The target is a ferrochelatase from Kyanoviridae.

Target sequence: MKQEFLDAKFALIPNFISPEHAEQCASELRHTISIGNYESDWDVAPNASSISDPTFGLEIMCDKNSLINDIVGEYLVPTYCFSRIYRTGDSLPKHTDRAACEVSLTVHLDGDAEWLFACYDNELSLNPGDAVLYLGHVVPHYRVDPYKGKEYLQFFMHYVRTRGCHKEVYFDKRDMEVNEKKLMEELYGI

Starting binder sequence: MKEELKEIMRELLKQGNNKLVRFALLFWLSLKKNAGKMSPEEVKRIAKEFKEAFFEVIDEALQ

Backbone model:
């Protein structure tokens, strides 16, 4: 797994969390949405609901940090996690991500149809609790087709390398009450 | 404060990397939550000392 990741810049991780844990996370997301604690993603996925830094995601980021360090071969620190609940017809076009997503995972939680995830045009099928690890800043990634089911529940988790050129966006400081640029100046050198 | 933070962080790291990272993340979220109730100078000082402590402990561990 480690060498395959280092060569390809992505890897499928079966049972990254247990199917039972994935079910618990999905139930929590549905509850959070049912009480109105989400935002719309008009520009990316117009039917989707977005949740920033869900508690279960932050906990998984911390608990899995050492595993991801071992696969990547470098010490990583979290930047943020983000859940998007996609619905019928939603898509995710091919793209690469910003610096805070230098090392990324997408974790499948629940869905009523298969939805292939692609890295460098390699199509991957995920079961609940599976993840794809990829260098989100470098690897073009996308969902192959518009979603054909009713709901697709997943979350992303992101890290940066402590000895890389994106270290400065650890904990994705853009979520502070000050703007990201001003906060970075205050924390790194002012 | 920085040296006291480093001692705490070293102890947590001995218990496990997830303990250190969880402490650091919770500290940061607490600072974020309370930043509007603090002077900019207090926020800057605390954030700087925290950053130095956290990455110095990580660097020590990677040697």
């Amino acid at each position: 797994m480690k060498q395959e990741f280092l060569d390809a810049k992505f890897a499928l991780i079966p049972n990254f969390i247990s199917p039972e844990h994935a079910e618990q996370c999905a139930s929590e997301l549905r509850h959070t949405i049912s009480i109105g604690n989400y935002e719309s993603d008009w520009d990316v996925a117009p039917n989707a609901s977005s949740i920033s830094d869900p508690t279960f995601g932050l906990e998984i980021m911390c608990d899995k940090n050492s595993l991801i360090n071992d696969i990547v071969g470098e010490y990583l620190v979290p930047t943020y996690c983000f859940s998007r609940i996609y619905r019928t017809g939603d898509s995710l076009p091919k793209h690469t991500d910003r610096a805070a997503c230098e090392v990324s995972l997408t974790v499948h939680l629940d869905g009523d149809a298969e939805w292939l995830f692609a890295c460098y045009d390699n199509e991957l099928s995920l079961n609940p609790g599976d993840a794809v690890l990829y260098l989100g800043h470098v690897v073009p990634h996308y969902r192959v087709d518009p979603y054909k089911g009713k709901e697709y529940l997943q979350f992303f988790m992101h890290y940066v390398r402590t000895r890389g050129c994106h270290k400065e966006v650890y904990f994705d400081k853009r979520d502070m009450e000050v703007n990201e640029k001003k906060l970075m100046e205050e924390l790194y050198g002012i | 404060m920085k040296e006291e933070l480093k001692e705490i962080m070293r102890e947590l790291l001995k218990q496990g990397n997830n303990k250190l990272v969880r402490f650091a993340l919770l500290f940061w979220l607490s600072l974020k939550k309370n930043a509007g109730k603090m002077s900019p100078e207090e926020v800057k000082r605390i954030a700087k000392e925290f950053k130095e402590a956290f990455f110095e402990v990580i660097d020590e561990a990677l040697q």

Nothing here rests on a binding measurement; every structure and every effect is a prediction.

The first candidate modeled was F54M, and it appeared to impair binding severely. In the binder's third helix, F54 had packed against the target's V77 and F171, but with methionine there the complex could not be placed with confidence. A flexible chain was probably a poor substitute for a broad, rigid ring on that hydrophobic surface. The starting design remained the incumbent.

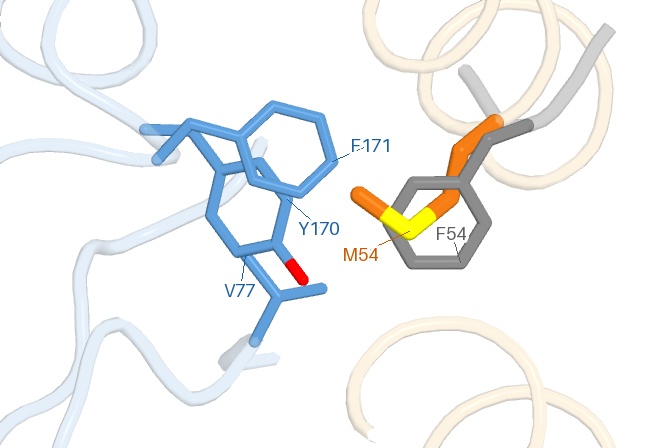
F54M beside target V77, Y170 and F171, with the old side chain in gray, the new one in orange and the target's residues in blue. These views use one predicted model apiece and draw its polar contacts as dashes; the text goes by what most predictions agree on, which may be fewer bonds.

Applied to the incumbent, A35S with F54L strongly disfavored predicted binding. A35, in the second helix, had only grazed the target's M176, and the variant gave no reliable pose. The two mutations could not be separated, though a second failure without F54 suggested that hydrophobicity alone was not enough at that position.

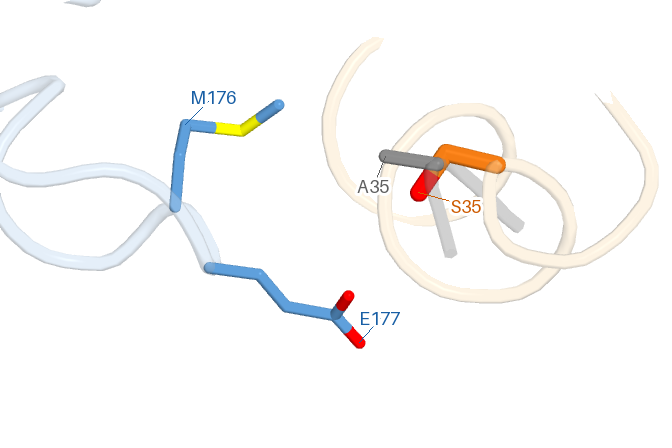
A35S near target M176 and E177, with the variant laid onto the earlier design's pose.

Once L20W was introduced, the predicted interaction weakened. L20 sat in the second helix, just brushing the target's Y75, and the tryptophan variant had no well-defined placement on the target. The indole may have been too bulky for this edge position, but there were no new contacts to judge that by.

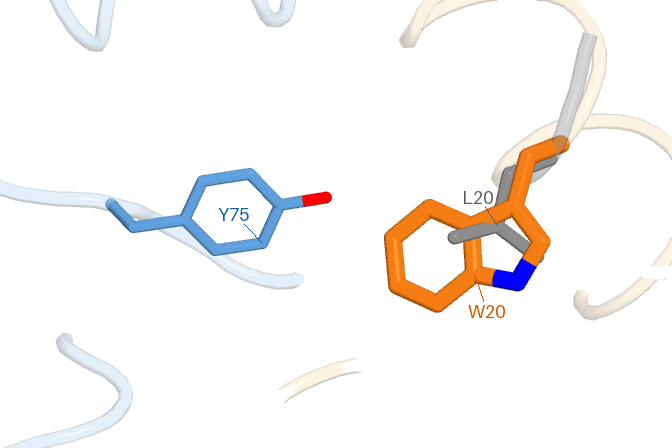
L20W near target Y75.

With F55L, the binder was expected to grip the target far more loosely than the incumbent did. F55 had reached from the third helix across the target's T162, K167 and Y170, and with leucine the pose became uncertain. Presumably the smaller side chain could not cover both the tyrosine ring and the nonpolar parts of the threonine and lysine.

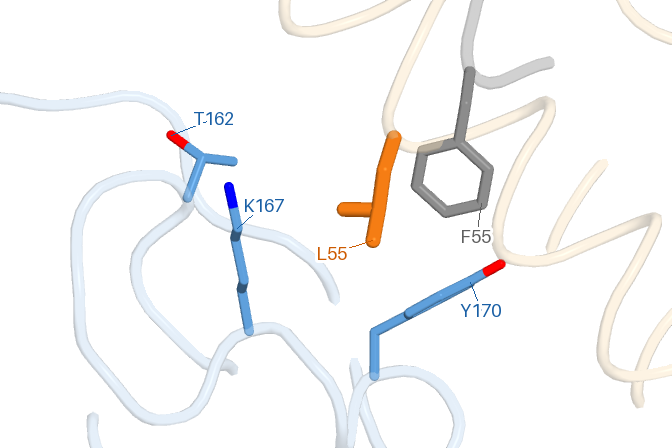
F55L with target T162, K167 and Y170.

In the V21I variant, the binder's predicted hold on the target was stronger. Isoleucine at this second-helix position packed on the target's C62 and P78, just as valine had. Since the partners were the same, the likely explanation was a snugger fit, with the extra methylene filling space while the side chain stayed branched and nonpolar. This candidate became the incumbent.

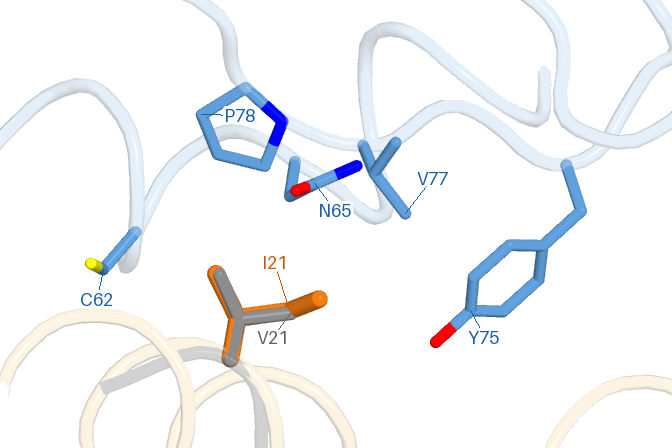
V21I among target C62, N65, Y75, V77 and P78, with the old binder laid onto the new pose.

Next came W28Y with L62Q, which appeared in the model to enhance binding. In the second helix, W28 had packed on the target's F171 and K173, and tyrosine kept only F171. Near the end of the third helix, Q62 retained the leucine's packing on the target's Y75 and R163, and added a hydrogen bond to T162 and a backbone hydrogen bond with R163. The binder's N18 also settled against the target's C62 and D63, bonding to the D63 backbone. Glutamine seemed well suited to this partly polar site, although neither mutation was tested alone. Both were carried forward.

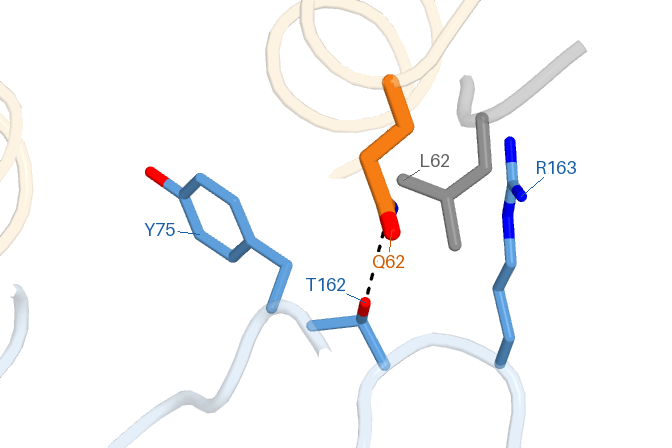
L62Q with target Y75, T162 and R163.

On that new incumbent, L25F disfavored binding in the prediction. The leucine, midway along the second helix, had packed on the target's F171, whereas the phenylalanine lay against the target's L58 and C62. The ring found hydrophobic partners, but its shape apparently suited the space less well.

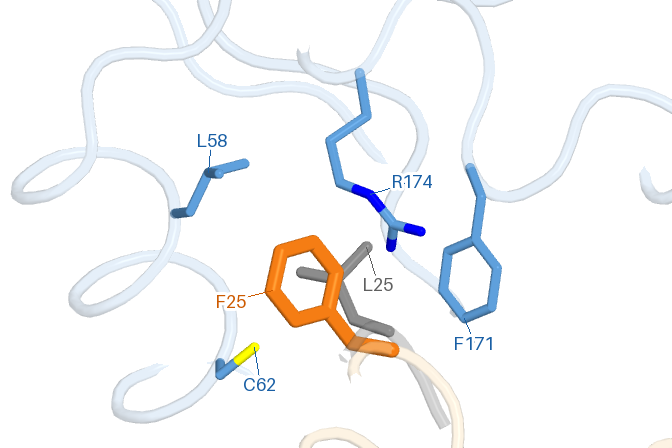
L25F among target L58, C62, F171 and R174.

When L29P was introduced, the modeled interaction weakened sharply. L29 had made only glancing contact with the target's L58, and proline made no lasting contact at all. The pose shifted. The binder's K32 picked up the target's L183 and E186, while its N18 lost packing on D63 and hydrogen bonds to the D63 and S66 backbones, though it formed a different bond with D63. Proline has no amide hydrogen to donate, so it may have distorted the second helix.

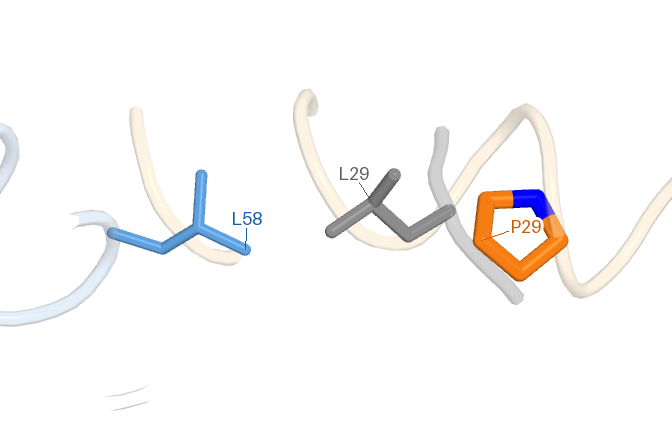
L29P near target L58.

Once P40V and Q62R were made, the binder was predicted to grip more loosely than the incumbent. P40, at the start of the third helix, had packed on the target's Y188, a contact valine did not sustain. R62 kept the packing on the target's Y75 and R163 and the hydrogen bond to T162, but lost the backbone bond with R163 and brought a positive charge close to that arginine. Either the repulsion or the lost packing could have been responsible.

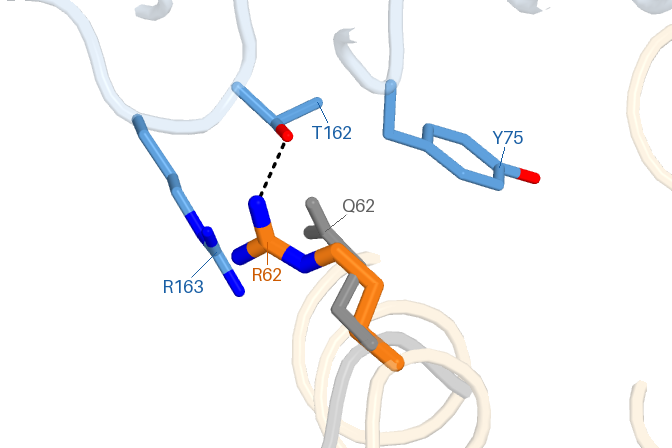
Q62R with target Y75, T162 and R163.

In the L29E variant, the computed hold on the target was much weaker. The glutamate formed a salt bridge with the target's R174, but the pose moved. The binder's Y28 and P40 gained the target's M176 and M184, respectively, while N18 lost the same D63 and S66 contacts as it had with proline. Both replacements of L29 thus displaced the binder, suggesting that this leucine mattered more for seating the helix than its slight contact implied.

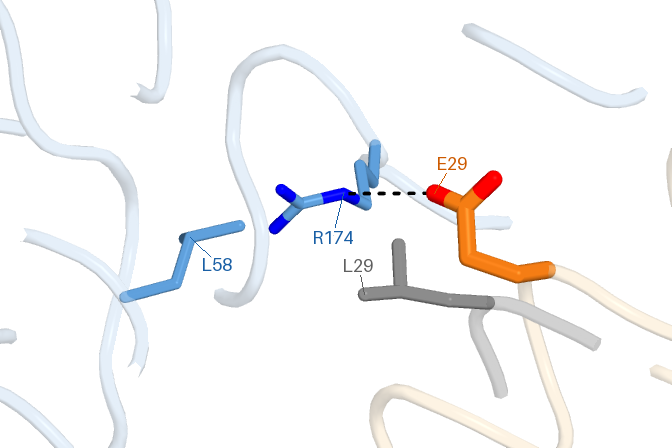
L29E with target L58 and R174.

The next candidate combined Y28L and Q62E, and it appeared to impair modeled binding badly. L28 packed on the target's Y170 as well as F171, and the neighboring contacts rearranged: the binder's I21 gained F171 and its F54 gained Y170, but its F50 lost F171. E62 made a salt bridge with the target's R163 at the cost of the glutamine's packing and hydrogen bonds. Charge complementarity did not rescue the pair, and the loss could not be assigned to one mutation.

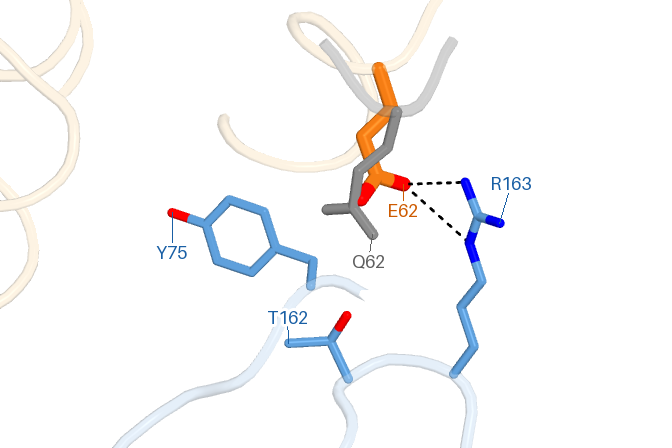
Q62E with target Y75, T162 and R163.

Applied to the incumbent, N17S favored predicted binding. At the start of the second helix, asparagine had packed on the target's Y75 and hydrogen-bonded to it. Serine gave up that bond but kept the packing, and bonded to the target's N65, N69 and the backbone of S66. The binder's L13 also came to rest on Y75, and its Q62 bonded to the Y75 backbone. The shorter side chain probably let the binder sit closer to this polar stretch of target helix. This became the incumbent.

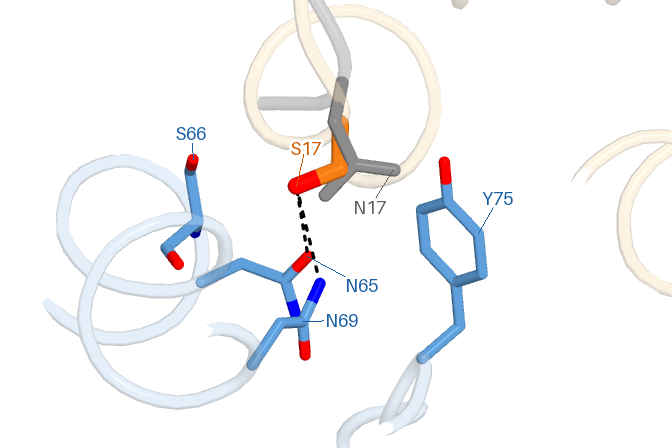
N17S with target N65, S66, N69 and Y75.

Once M9H and A24Q were introduced, the predicted interaction weakened greatly. Position 9, in the first helix, had no persistent target contact with either residue. In the second helix, Q24 still packed on the target's F171, as alanine had, but the binder's L25 and F50 both lost that ring, with L25 moving to the target's C62. Crowding by the longer, polar glutamine was a plausible cause, although M9H might also have disturbed the binder's own fold.

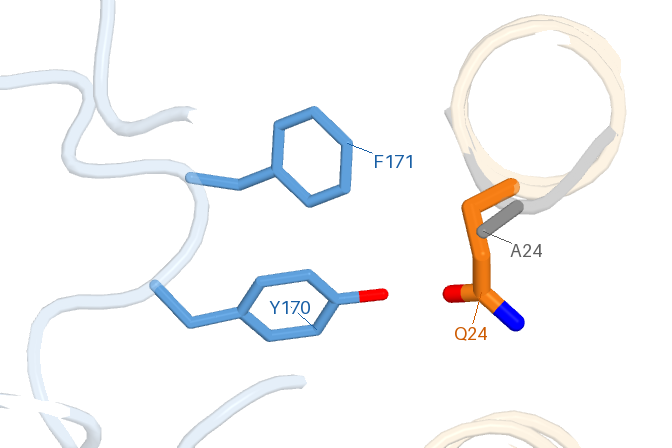
A24Q with target Y170 and F171.

When L25F was made again, now alongside S17, the expected grip was looser than the incumbent's. This time both leucine and phenylalanine packed on the target's L58 and F171, so the contacts did not explain the result. It did suggest that the earlier setback involved more than losing F171.

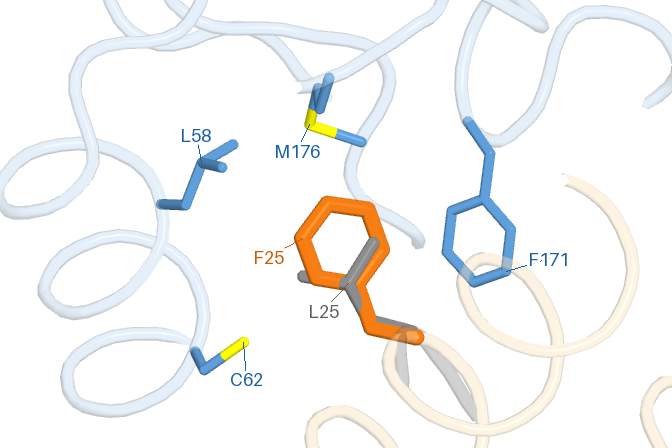
L25F among target L58, C62, F171 and M176, with the old binder laid onto the new pose.

In the variant pairing L25F with K51N, the predicted hold was far weaker. F25 added the target's C62 to its L58 and F171 contacts. In the third helix, N51 kept the lysine's packing on the target's Y170 and hydrogen-bonded to it, but the salt bridge with E168 was gone. The pose shifted, with the binder's Y28 also bonding to Y170 and its N18 losing the target's C62 and the D63 and N65 backbones. Because L25F alone had cost less on the same incumbent, removing the lysine likely added to the damage.

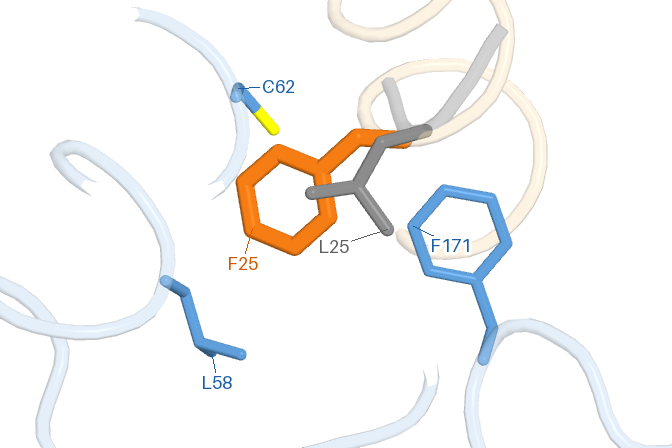
L25F with target L58, C62 and F171.

The following candidate, K32F, appeared to leave predicted binding about the same. Late in the second helix, K32 had formed a salt bridge with the target's D175 and packed on M176, whereas phenylalanine packed on the target's E180 and L183. The new packing seemed roughly to offset what was lost, and the incumbent kept its lysine.

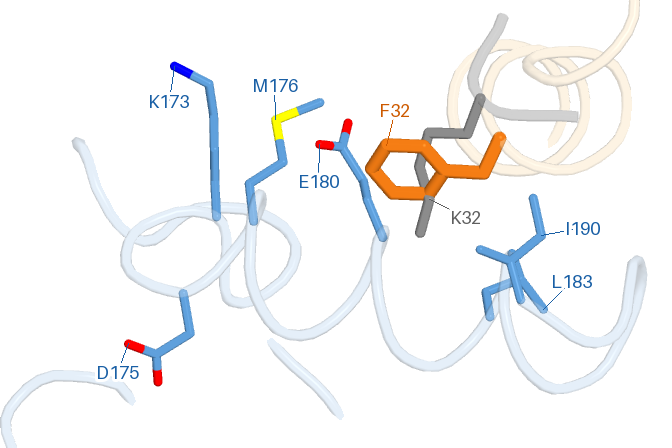
K32F among target K173, D175, M176, E180, L183 and I190.

Applied together, L13M and A35G heavily disfavored binding in the model. M13, in the first helix, still packed on the target's Y75, but the binder's S17 lost its hydrogen bonds to N65 and the S66 backbone. Glycine gave up the packing that A35 by then made on the target's Y188, and may also have loosened the helix. With contacts lost at two separate sites, neither mutation could be singled out.

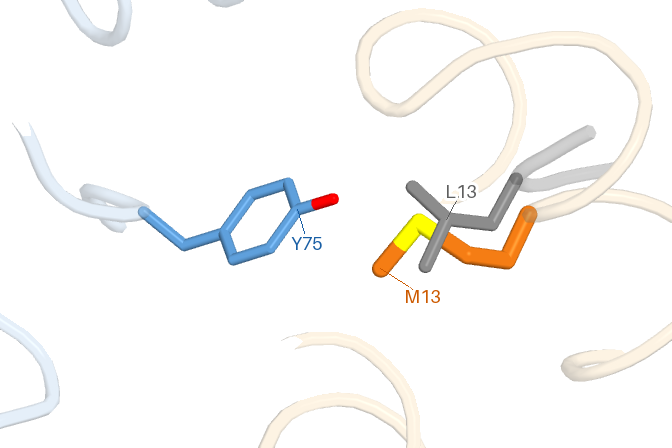
L13M with target Y75.

Once L25I and Y28W were introduced, the computed interaction became much weaker. I25 kept the target's F171 but exchanged L58 for P78. W28 packed on F171 as tyrosine had, and the binder's K32 lost its salt bridge with the target's D175. A beta-branched residue one turn from a larger ring may have fitted poorly, but their separate effects were unresolved.

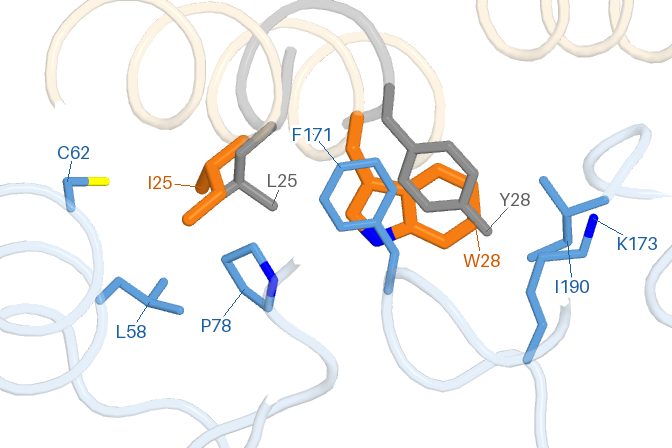
L25I and Y28W among target L58, C62, P78, F171, K173 and I190.

The best design overall was therefore the incumbent carrying N17S, V21I, W28Y and L62Q. It had a confidently modeled interface and was predicted to bind far better than the starting design.

Final binder sequence: MKEELKEIMRELLKQGSNKLIRFALLFYLSLKKNAGKMSPEEVKRIAKEFKEAFFEVIDEAQQ

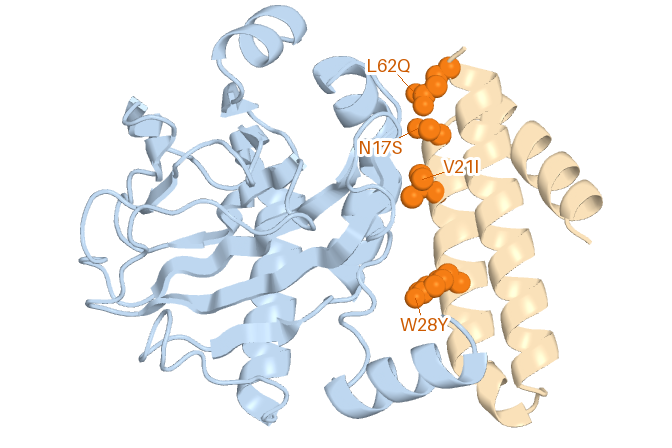
The whole final complex, with the target in pale blue, the binder in pale orange and the side chains that differ from the start as orange spheres.

For this target, the predictions favored a closely fitted hydrophobic center. The binder's A24, L25, Y28 and F50 surrounded the target's F171, while I21 covered C62 and P78, and F54 and F55 covered V77 and Y170. The preferred side chains were isoleucine at 21, leucine rather than phenylalanine at 25, and phenylalanine at both 54 and 55. Alanine at 24 and tyrosine at 28 belonged to the best combination, though neither was tested in isolation.

Around that center, the models favored neutral hydrogen-bonding residues: serine at 17 and asparagine at 18 against the target helix spanning D63 to N69, and glutamine at 62 beside T162 and R163. The binder's L13 and I58 packed on the target's Y75, its A35 and P40 on Y188, and its K51 paired with E168. Position 32 tolerated either lysine or phenylalanine. The predictions argued against tryptophan at 20, proline or glutamate at 29 and, less certainly, a charge of either sign at 62. New salt bridges brought no predicted benefit in candidates that gave up existing packing and hydrogen bonds along the way.